A protein surface that mixes small alanines and exposed nonpolar side chains with a histidine and several arginines poses a problem of both shape and polarity. A partner must cover the greasy patches without stranding polar groups away from water. Here that surface spans helix, strand and loop on the UPF0102 protein OSCT_0607 from Chloroflexota, and the binder is a 123-residue nanobody.

Target sequence: MPSPRRSLGDFGEAAAHAYLLRQGYRILARNWRCSRGELDLVAQDGDQIVFVEVRTRRSSGPISPEESITPTKRQRLLRLAMIYLDQSDLPSTSACRIDLIAVEVDRQGRVARLDHLISAVEEE

Starting nanobody: QVQLQESGGGLVQPGGSLRLSCAASGFTSNLLLMGWVRQAPGEGREWVSAIVVLEGTTYYADSVKGRFTIARDNVKNTLYLLMDSLKSDDTAVYYCARLDINPRRPGTINEYWGQGTQVTVSS

Predicted complex (target, then binder):
């Protein structure tokens, strides 16, 4: 049985969750799952629904340059976003976007990086 | 002037329980999260539990899920870790940790650590 992705990055998700709350977002769901996959965080920024991908890794050196979502992952996230809206009785026309939060934690337990990349994935 | 002070560590047999406490004082920054980090001999530090203070949401490492419970007493400004079903692999120094965010620079994280408290699980 594979470990859930949230277990590999559970601390990073905690940090991202706390960060979004401090920025005035409301958290609608955590580790939301369906038969097609999972969404790390679903948040609300005013009237906009924000699907947040959280990437967490350990680092003992310079920060990795991975700052965007691959086209394949983008497509999967957009499909999951539409399923979420449907199952939550939200209109498919709801204003939404996909953001990335990158978290790096070093061997000393320090958060070496916490970056919020707004609209890291385009819808069309 | 800021201080985190842990207590409650000790020697316990496998299957036993301990409660760690962390008293926080002197903080004036925006609290992001608090949690517990452990370091076994010869290893790096590992976040084992955290609490998102604004909402009360808790997070746990897979290795401790179902066995550890994090809680915060906002009146006493004290963080707790209730550890049940302890195993020899839980032997470590446990640190209380606090992450604050700089309100002028949201990506800037200030980290504060206590001195640590030893937990030893041995028969």
């Amino acid at each position: 049985m594979p470990s859930p992705r949230r277990s590999l990055g559970d601390f990073g998700e905690a940090a991202a969750h706390a960060y979004l709350l401090r920025q005035g977002y409301r958290i609608l769901a955590r580790n939301w799952r369906c038969s097609r996959g999972e969404l790390d965080l679903v948040a609300q920024d005013g009237d906009q629904i924000v699907f947040v991908e959280v990437r967490t890794r350990r680092s003992s050196g310079p920060i990795s340059p991975e700052e965007s979502i691959t086209p394949t992952k983008r497509q999967r996230l957009l499909r999951l976003a539409m399923i979420y809206l449907d199952q939550s009785d939200l209109p498919s026309t709801s204003a939404c976007r996909i953001d990335l939060i990158a978290v790096e934690v070093d061997r000393q337990g320090r958060v070496a990086r916490l970056d919020h990349l707004i609209s890291a994935v385009e819808e069309e | 002037q800021v201080q985190l002070q842990e207590s409650g560590g000790g020697l316990v047999q496998p299957g036993g329980s301990l409660r760690l406490s962390c008293a926080a004082s002197g903080f004036t920054s925006n609290l992001l999260l608090m949690g517990w980090v452990r370091q076994a001999p010869g290893e790096g530090r590992e976040w084992v539990s955290a609490i998102v203070v604004l909402e009360g949401t808790t997070y746990y490492a897979d290795s401790v899920k179902g066995r550890f419970t994090i809680a915060r007493d906002n009146v006493k400004n004290t963080l707790y870790l209730l550890m049940d079903s302890l195993k020899s692999d839980d032997t470590a120094v446990y640190y209380c940790a606090r992450l604050d965010i700089n309100p002028r620079r949201p990506g800037t994280i200030n980290e504060y650590w206590g001195q640590g408290t030893q937990v030893t699980v041995s028969s």

Numbering is sequential along each chain and follows no antibody scheme. All structures are computed, and each effect comes from comparing modelled interfaces, with nothing measured. Every round mutates the working design, the best nanobody so far.

The first round is E55I+Y59W+L99V. In CDR2, Glu55 and Tyr59 both hydrogen-bond to target His17, while Leu99 in CDR3 rests on target Phe11. In silico, the combination should lower affinity sharply. No reliable pose emerges. Disturbing both histidine partners is a plausible cause, though the mutations cannot be judged separately.

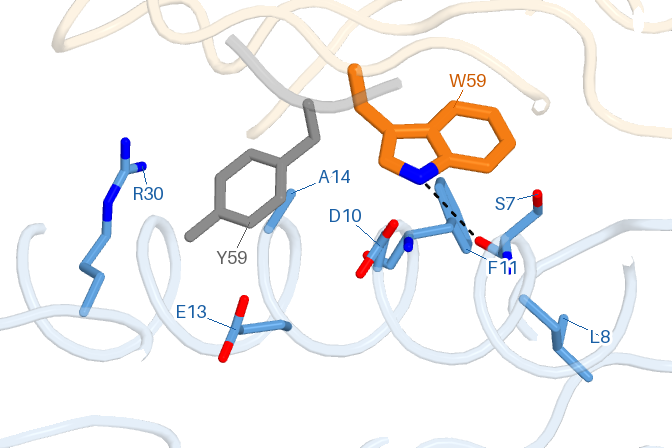
Y59W near target Phe11, Glu13 and Ala14, with the old side chain gray, the new one orange and target residues blue. Each close-up shows one of several predicted models, with close polar atoms joined by dashes; a bond that most other predictions lack is treated as absent in the text.

Next comes V52L+I101V+P106N. Val52 in CDR2 lies against target His17 and Ala18. In CDR3, Ile101 meets target Tyr19 and Arg22, and Pro106 has no steady partner. The variant is predicted to lose much affinity and cannot be placed with confidence. Crowding at 52, thinner packing at 101 or a looser loop could each contribute.

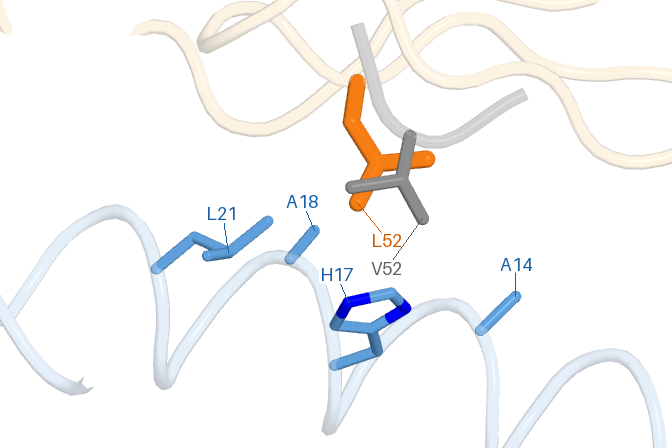
V52L beside target Ala14, His17, Ala18 and Leu21.

L33H+T57I+G107N alters all three CDRs. Leu33 covers target Ala14, Thr57 meets target His17 and Arg30, and Gly107 grazes target Leu114. By prediction, this variant probably binds far less strongly. Its placement is uncertain, but a polar histidine may be a poor cover for an alanine methyl group.

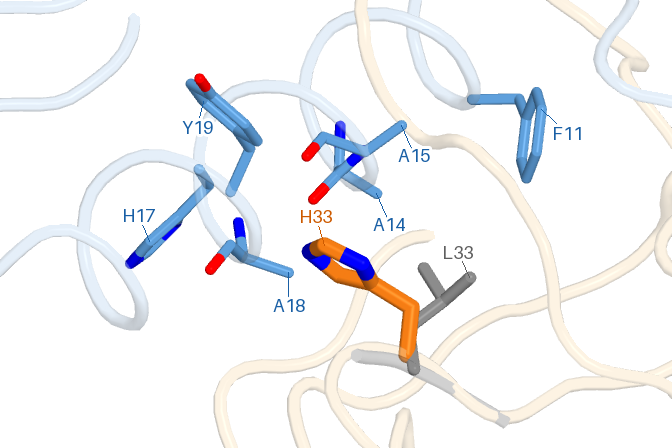
L33H, overlaid on the earlier design's pose, near target Phe11, Ala14 and Ala18.

I109L exchanges isomers in CDR3, where Ile109 sits against target Val111 and Leu114. With I109L in place, the target is predicted to be engaged better than by the working design. Leucine touches the same residues, so its partners do not explain the gain. Moving the branch away from the backbone may ease the fit. The mutation is kept.

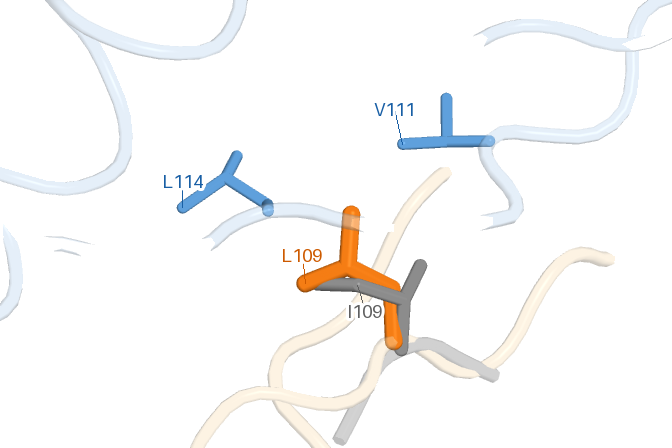
I109L beside target Val111 and Leu114.

E55L changes only Glu55, which hydrogen-bonds to target His17 and leans on target Leu21. In silico, it should lower affinity greatly, and the model finds no dependable complex. Leucine could offer nonpolar contact but cannot accept a hydrogen bond, suggesting that the carboxylate is what matters.

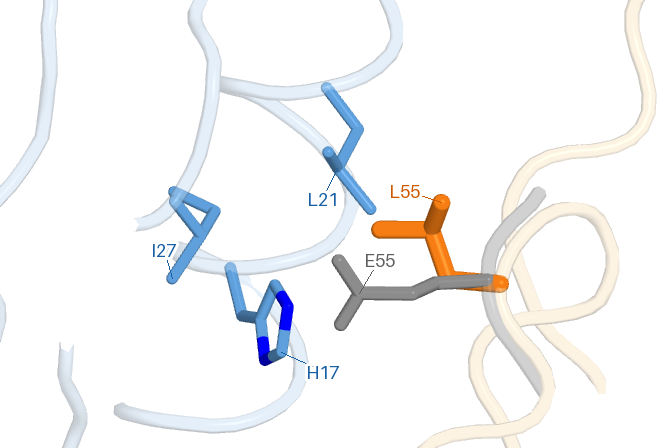
E55L, overlaid on the earlier design's pose, near target His17, Leu21 and Ile27.

The next round is L33F+L109G+E111W. Leu33 now touches target Phe11 and Ala14, and Leu109 meets target Val111 and Leu114. Glu111 of CDR3 lies along target Arg110 and hydrogen-bonds to the backbone of target Val111. The variant is expected to lose a great deal of affinity. Without a trustworthy pose, added bulk at 33, lost packing at 109 and a lost hydrogen bond at 111 all remain possible causes.

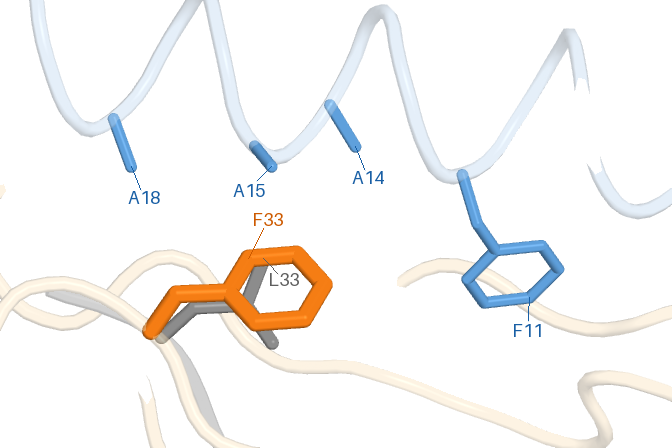
L33F among target Phe11, Ala14, Ala15 and Ala18.

L32I+L33Y+Y59V acts along the helical face. In CDR1, Leu32 contacts target Ala18 and Arg22, and Leu33 target Phe11 and Ala14. Tyr59 spans target Glu13 and Ala14 while bonding to His17. Judging by the model, this variant probably binds much less strongly, and its orientation is unresolved. Valine lacks tyrosine's reach and hydroxyl, while the other mutations may spoil a close fit.

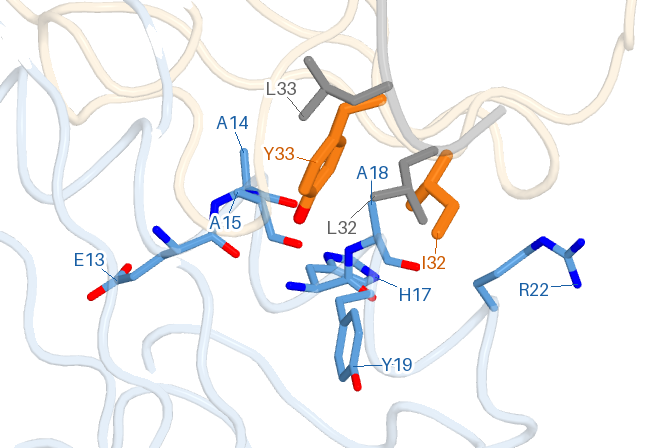
L32I+L33Y, overlaid on the earlier design's pose, near target Ala14, Ala18 and Arg22.

S29R+L32F+G107Q follows. Ser29 of CDR1 makes a backbone hydrogen bond to target Arg22, Leu32 packs against that arginine and Ala18, and Gly107 skims target Leu114 and Asp115. With these mutations in place, modelled engagement is far worse. Arg29 only brushes target Arg22, and Phe32 trades it for Tyr19, although Gln107 gains a backbone bond with target Leu114. A weaker hold on the arginine may outweigh that gain.

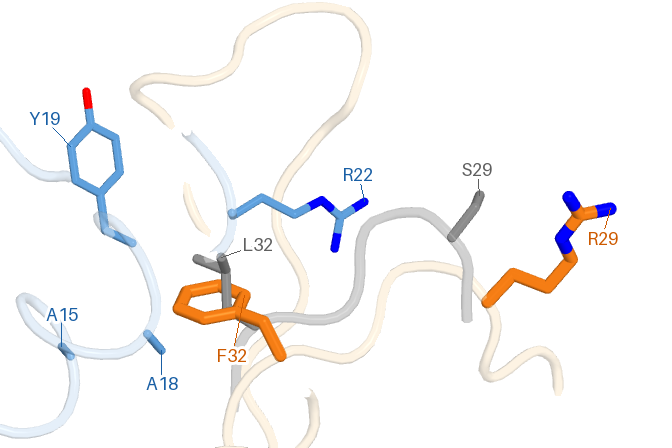
S29R+L32F near target Ala18, Tyr19 and Arg22.

L54E+E55D+E111F redistributes the acidic groups. Leu54 of CDR2 covers target Leu21 and Arg22, Glu55 bonds to target His17, and Glu111 contacts target Arg110 and Val111. In silico, the set should raise affinity. Asp55 retains the histidine bond, but Glu54 touches only target Leu21, Phe111 touches only target Arg110, and Leu109 loosens from target Leu114. These contacts do not account for the improvement, and no single mutation can be credited. All three enter the working design.

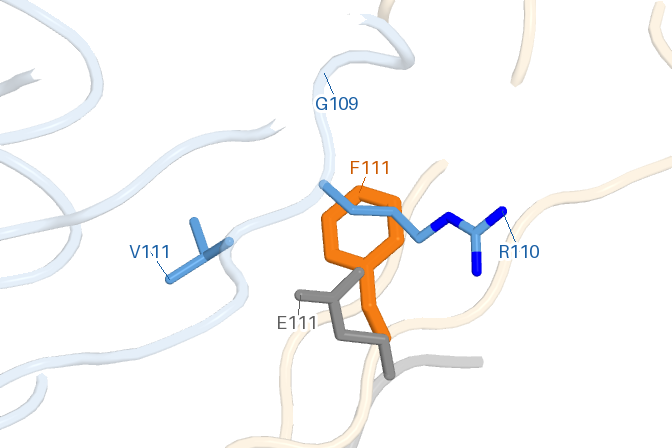
E111F beside target Gly109, Arg110 and Val111.

D55Y+T58F+L109W introduces three aromatic residues. Asp55 bonds to target His17, the backbone of Thr58 bonds to target Arg30, and Leu109 now lightly touches target Val111 and Leu114. The prediction is that this variant will lose affinity heavily. No convincing pose is found, perhaps because the carboxylate is gone or the rings are too bulky together.

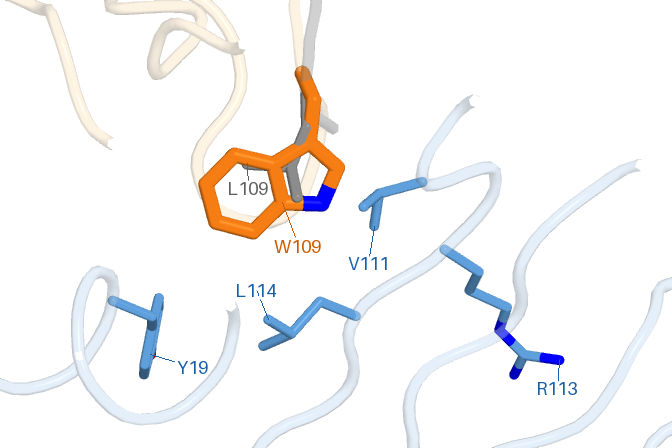
L109W near target Tyr19, Val111, Arg113 and Leu114.

D55R reverses the charge of Asp55, which bonds to target His17 and rests on Leu21. The computed variant probably binds far less strongly. Arg55 keeps the contact with target Leu21 but loses the hydrogen bond, while Leu109 regains target Leu114. As with E55L, the likely lesson is that nonpolar contact cannot replace an acceptor for the histidine.

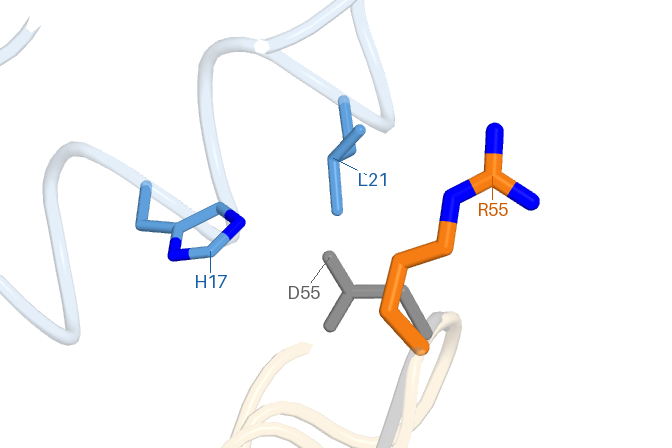
D55R beside target His17 and Leu21.

L109F enlarges Leu109, which only grazes target Val111 and Leu114. With L109F in place, the target is predicted to be engaged about as well as by the working design. The ring packs against target Val111, Arg113 and Leu114, so there appears to be room for it but little reward. Leucine stays.

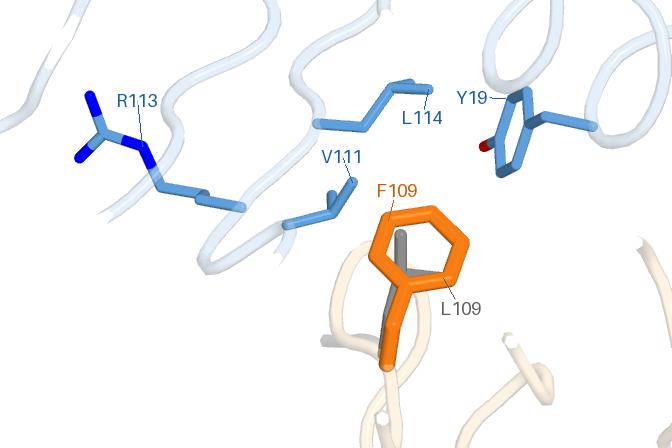
L109F near target Tyr19, Val111, Arg113 and Leu114.

E54L+T58P+F111E restores two earlier residues and puts proline in CDR2. Beforehand, Glu54 touches target Leu21, Thr58 bonds through its backbone to target Arg30, and Phe111 lies on target Arg110. In silico, the combination should raise affinity. Leu54 recovers target Arg22, Glu111 again bonds to the backbone of target Val111, and Leu109 settles onto target Leu114. Pro58 preserves the backbone bond and may stiffen the loop, though its share cannot be separated from the recovered contacts. This becomes the working design.

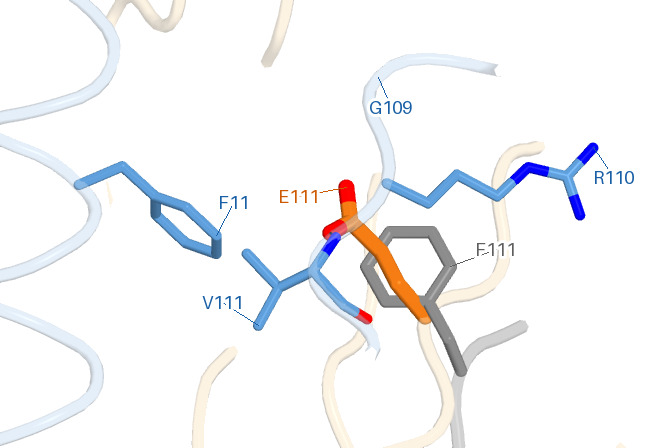
F111E near target Phe11, Gly109, Arg110 and Val111.

P58E+Y59W+P106I replaces two prolines and a tyrosine. Pro58 and Pro106 make backbone bonds to target Arg30 and Arg113, respectively, and Tyr59 lies among target Glu13, Ala14 and Arg30 while bonding to His17. The variant is predicted to suffer a large loss of affinity. No pose is secure, and either freer loops or the missing hydroxyl could be responsible.

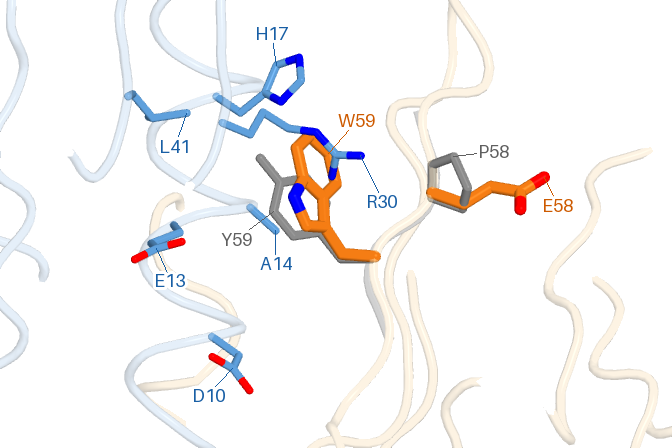
P58E+Y59W, overlaid on the earlier design's pose, near target Glu13, His17 and Arg30.

L54D+D55Q+Y59W stays within CDR2, where Leu54 covers target Leu21 and Arg22, and Asp55 and Tyr59 both bond to target His17. As modelled, the variant probably binds much more weakly. Asp54 forms a salt bridge with target Arg22, Gln55 keeps only target Leu21, and Trp59 lies on target Phe11 and Ala14. Elsewhere the framework gains contacts with target Gln108 and Gly109, but Ser29 releases target Arg22 and Leu33 leaves target Ala14. Losing both histidine bonds seems the likeliest cost, although the mutations act together.

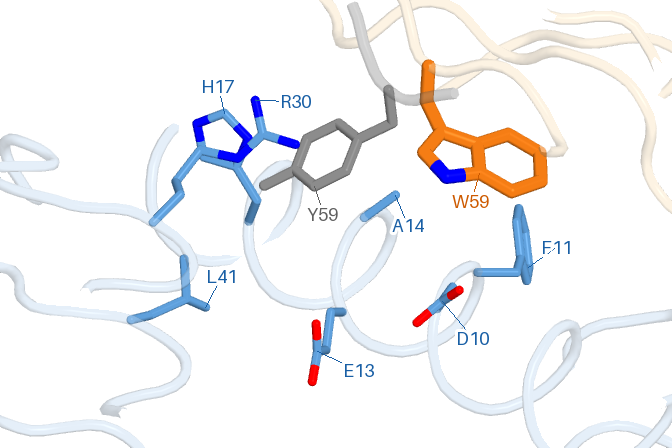
Y59W near target Phe11, Ala14, His17 and Arg30.

The best design overall is the one produced by E54L+T58P+F111E. It differs from the start by E55D+T58P+I109L, has a confidently modelled interface and is predicted to bind far better.

Final nanobody: QVQLQESGGGLVQPGGSLRLSCAASGFTSNLLLMGWVRQAPGEGREWVSAIVVLDGTPYYADSVKGRFTIARDNVKNTLYLLMDSLKSDDTAVYYCARLDINPRRPGTLNEYWGQGTQVTVSS

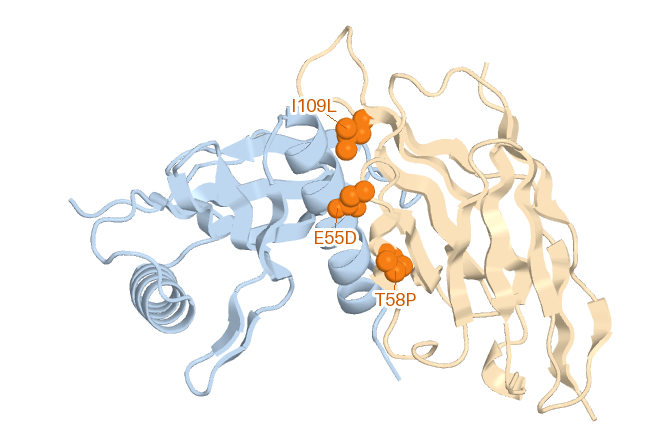
The final complex, with the target pale blue, the binder pale orange and the side chains of E55D+T58P+I109L as orange spheres.

The predictions favor a binder that gives target His17 hydrogen-bonding partners: a carboxylate at 55, aspartate in the best design, and tyrosine at 59. Around them they favor aliphatic side chains of moderate size, with Leu32, Leu33, Val52, Leu54, Leu99 and Ile101 covering the target helix from Phe11 to Arg22, and framework Trp47 also resting on that phenylalanine. Proline fits at 58, where the backbone supplies the bond to target Arg30. Along target Arg110 to Leu114, leucine or phenylalanine suits binder position 109, and Glu111 offers a bond to the target backbone, though one improved variant does without it.

The clearest thing to avoid is a nonpolar or positive residue at 55, as leucine and arginine each show alone. Rings at 32 or 33 and replacements for Tyr59 are also disfavored, with less certainty because they appear only alongside other mutations.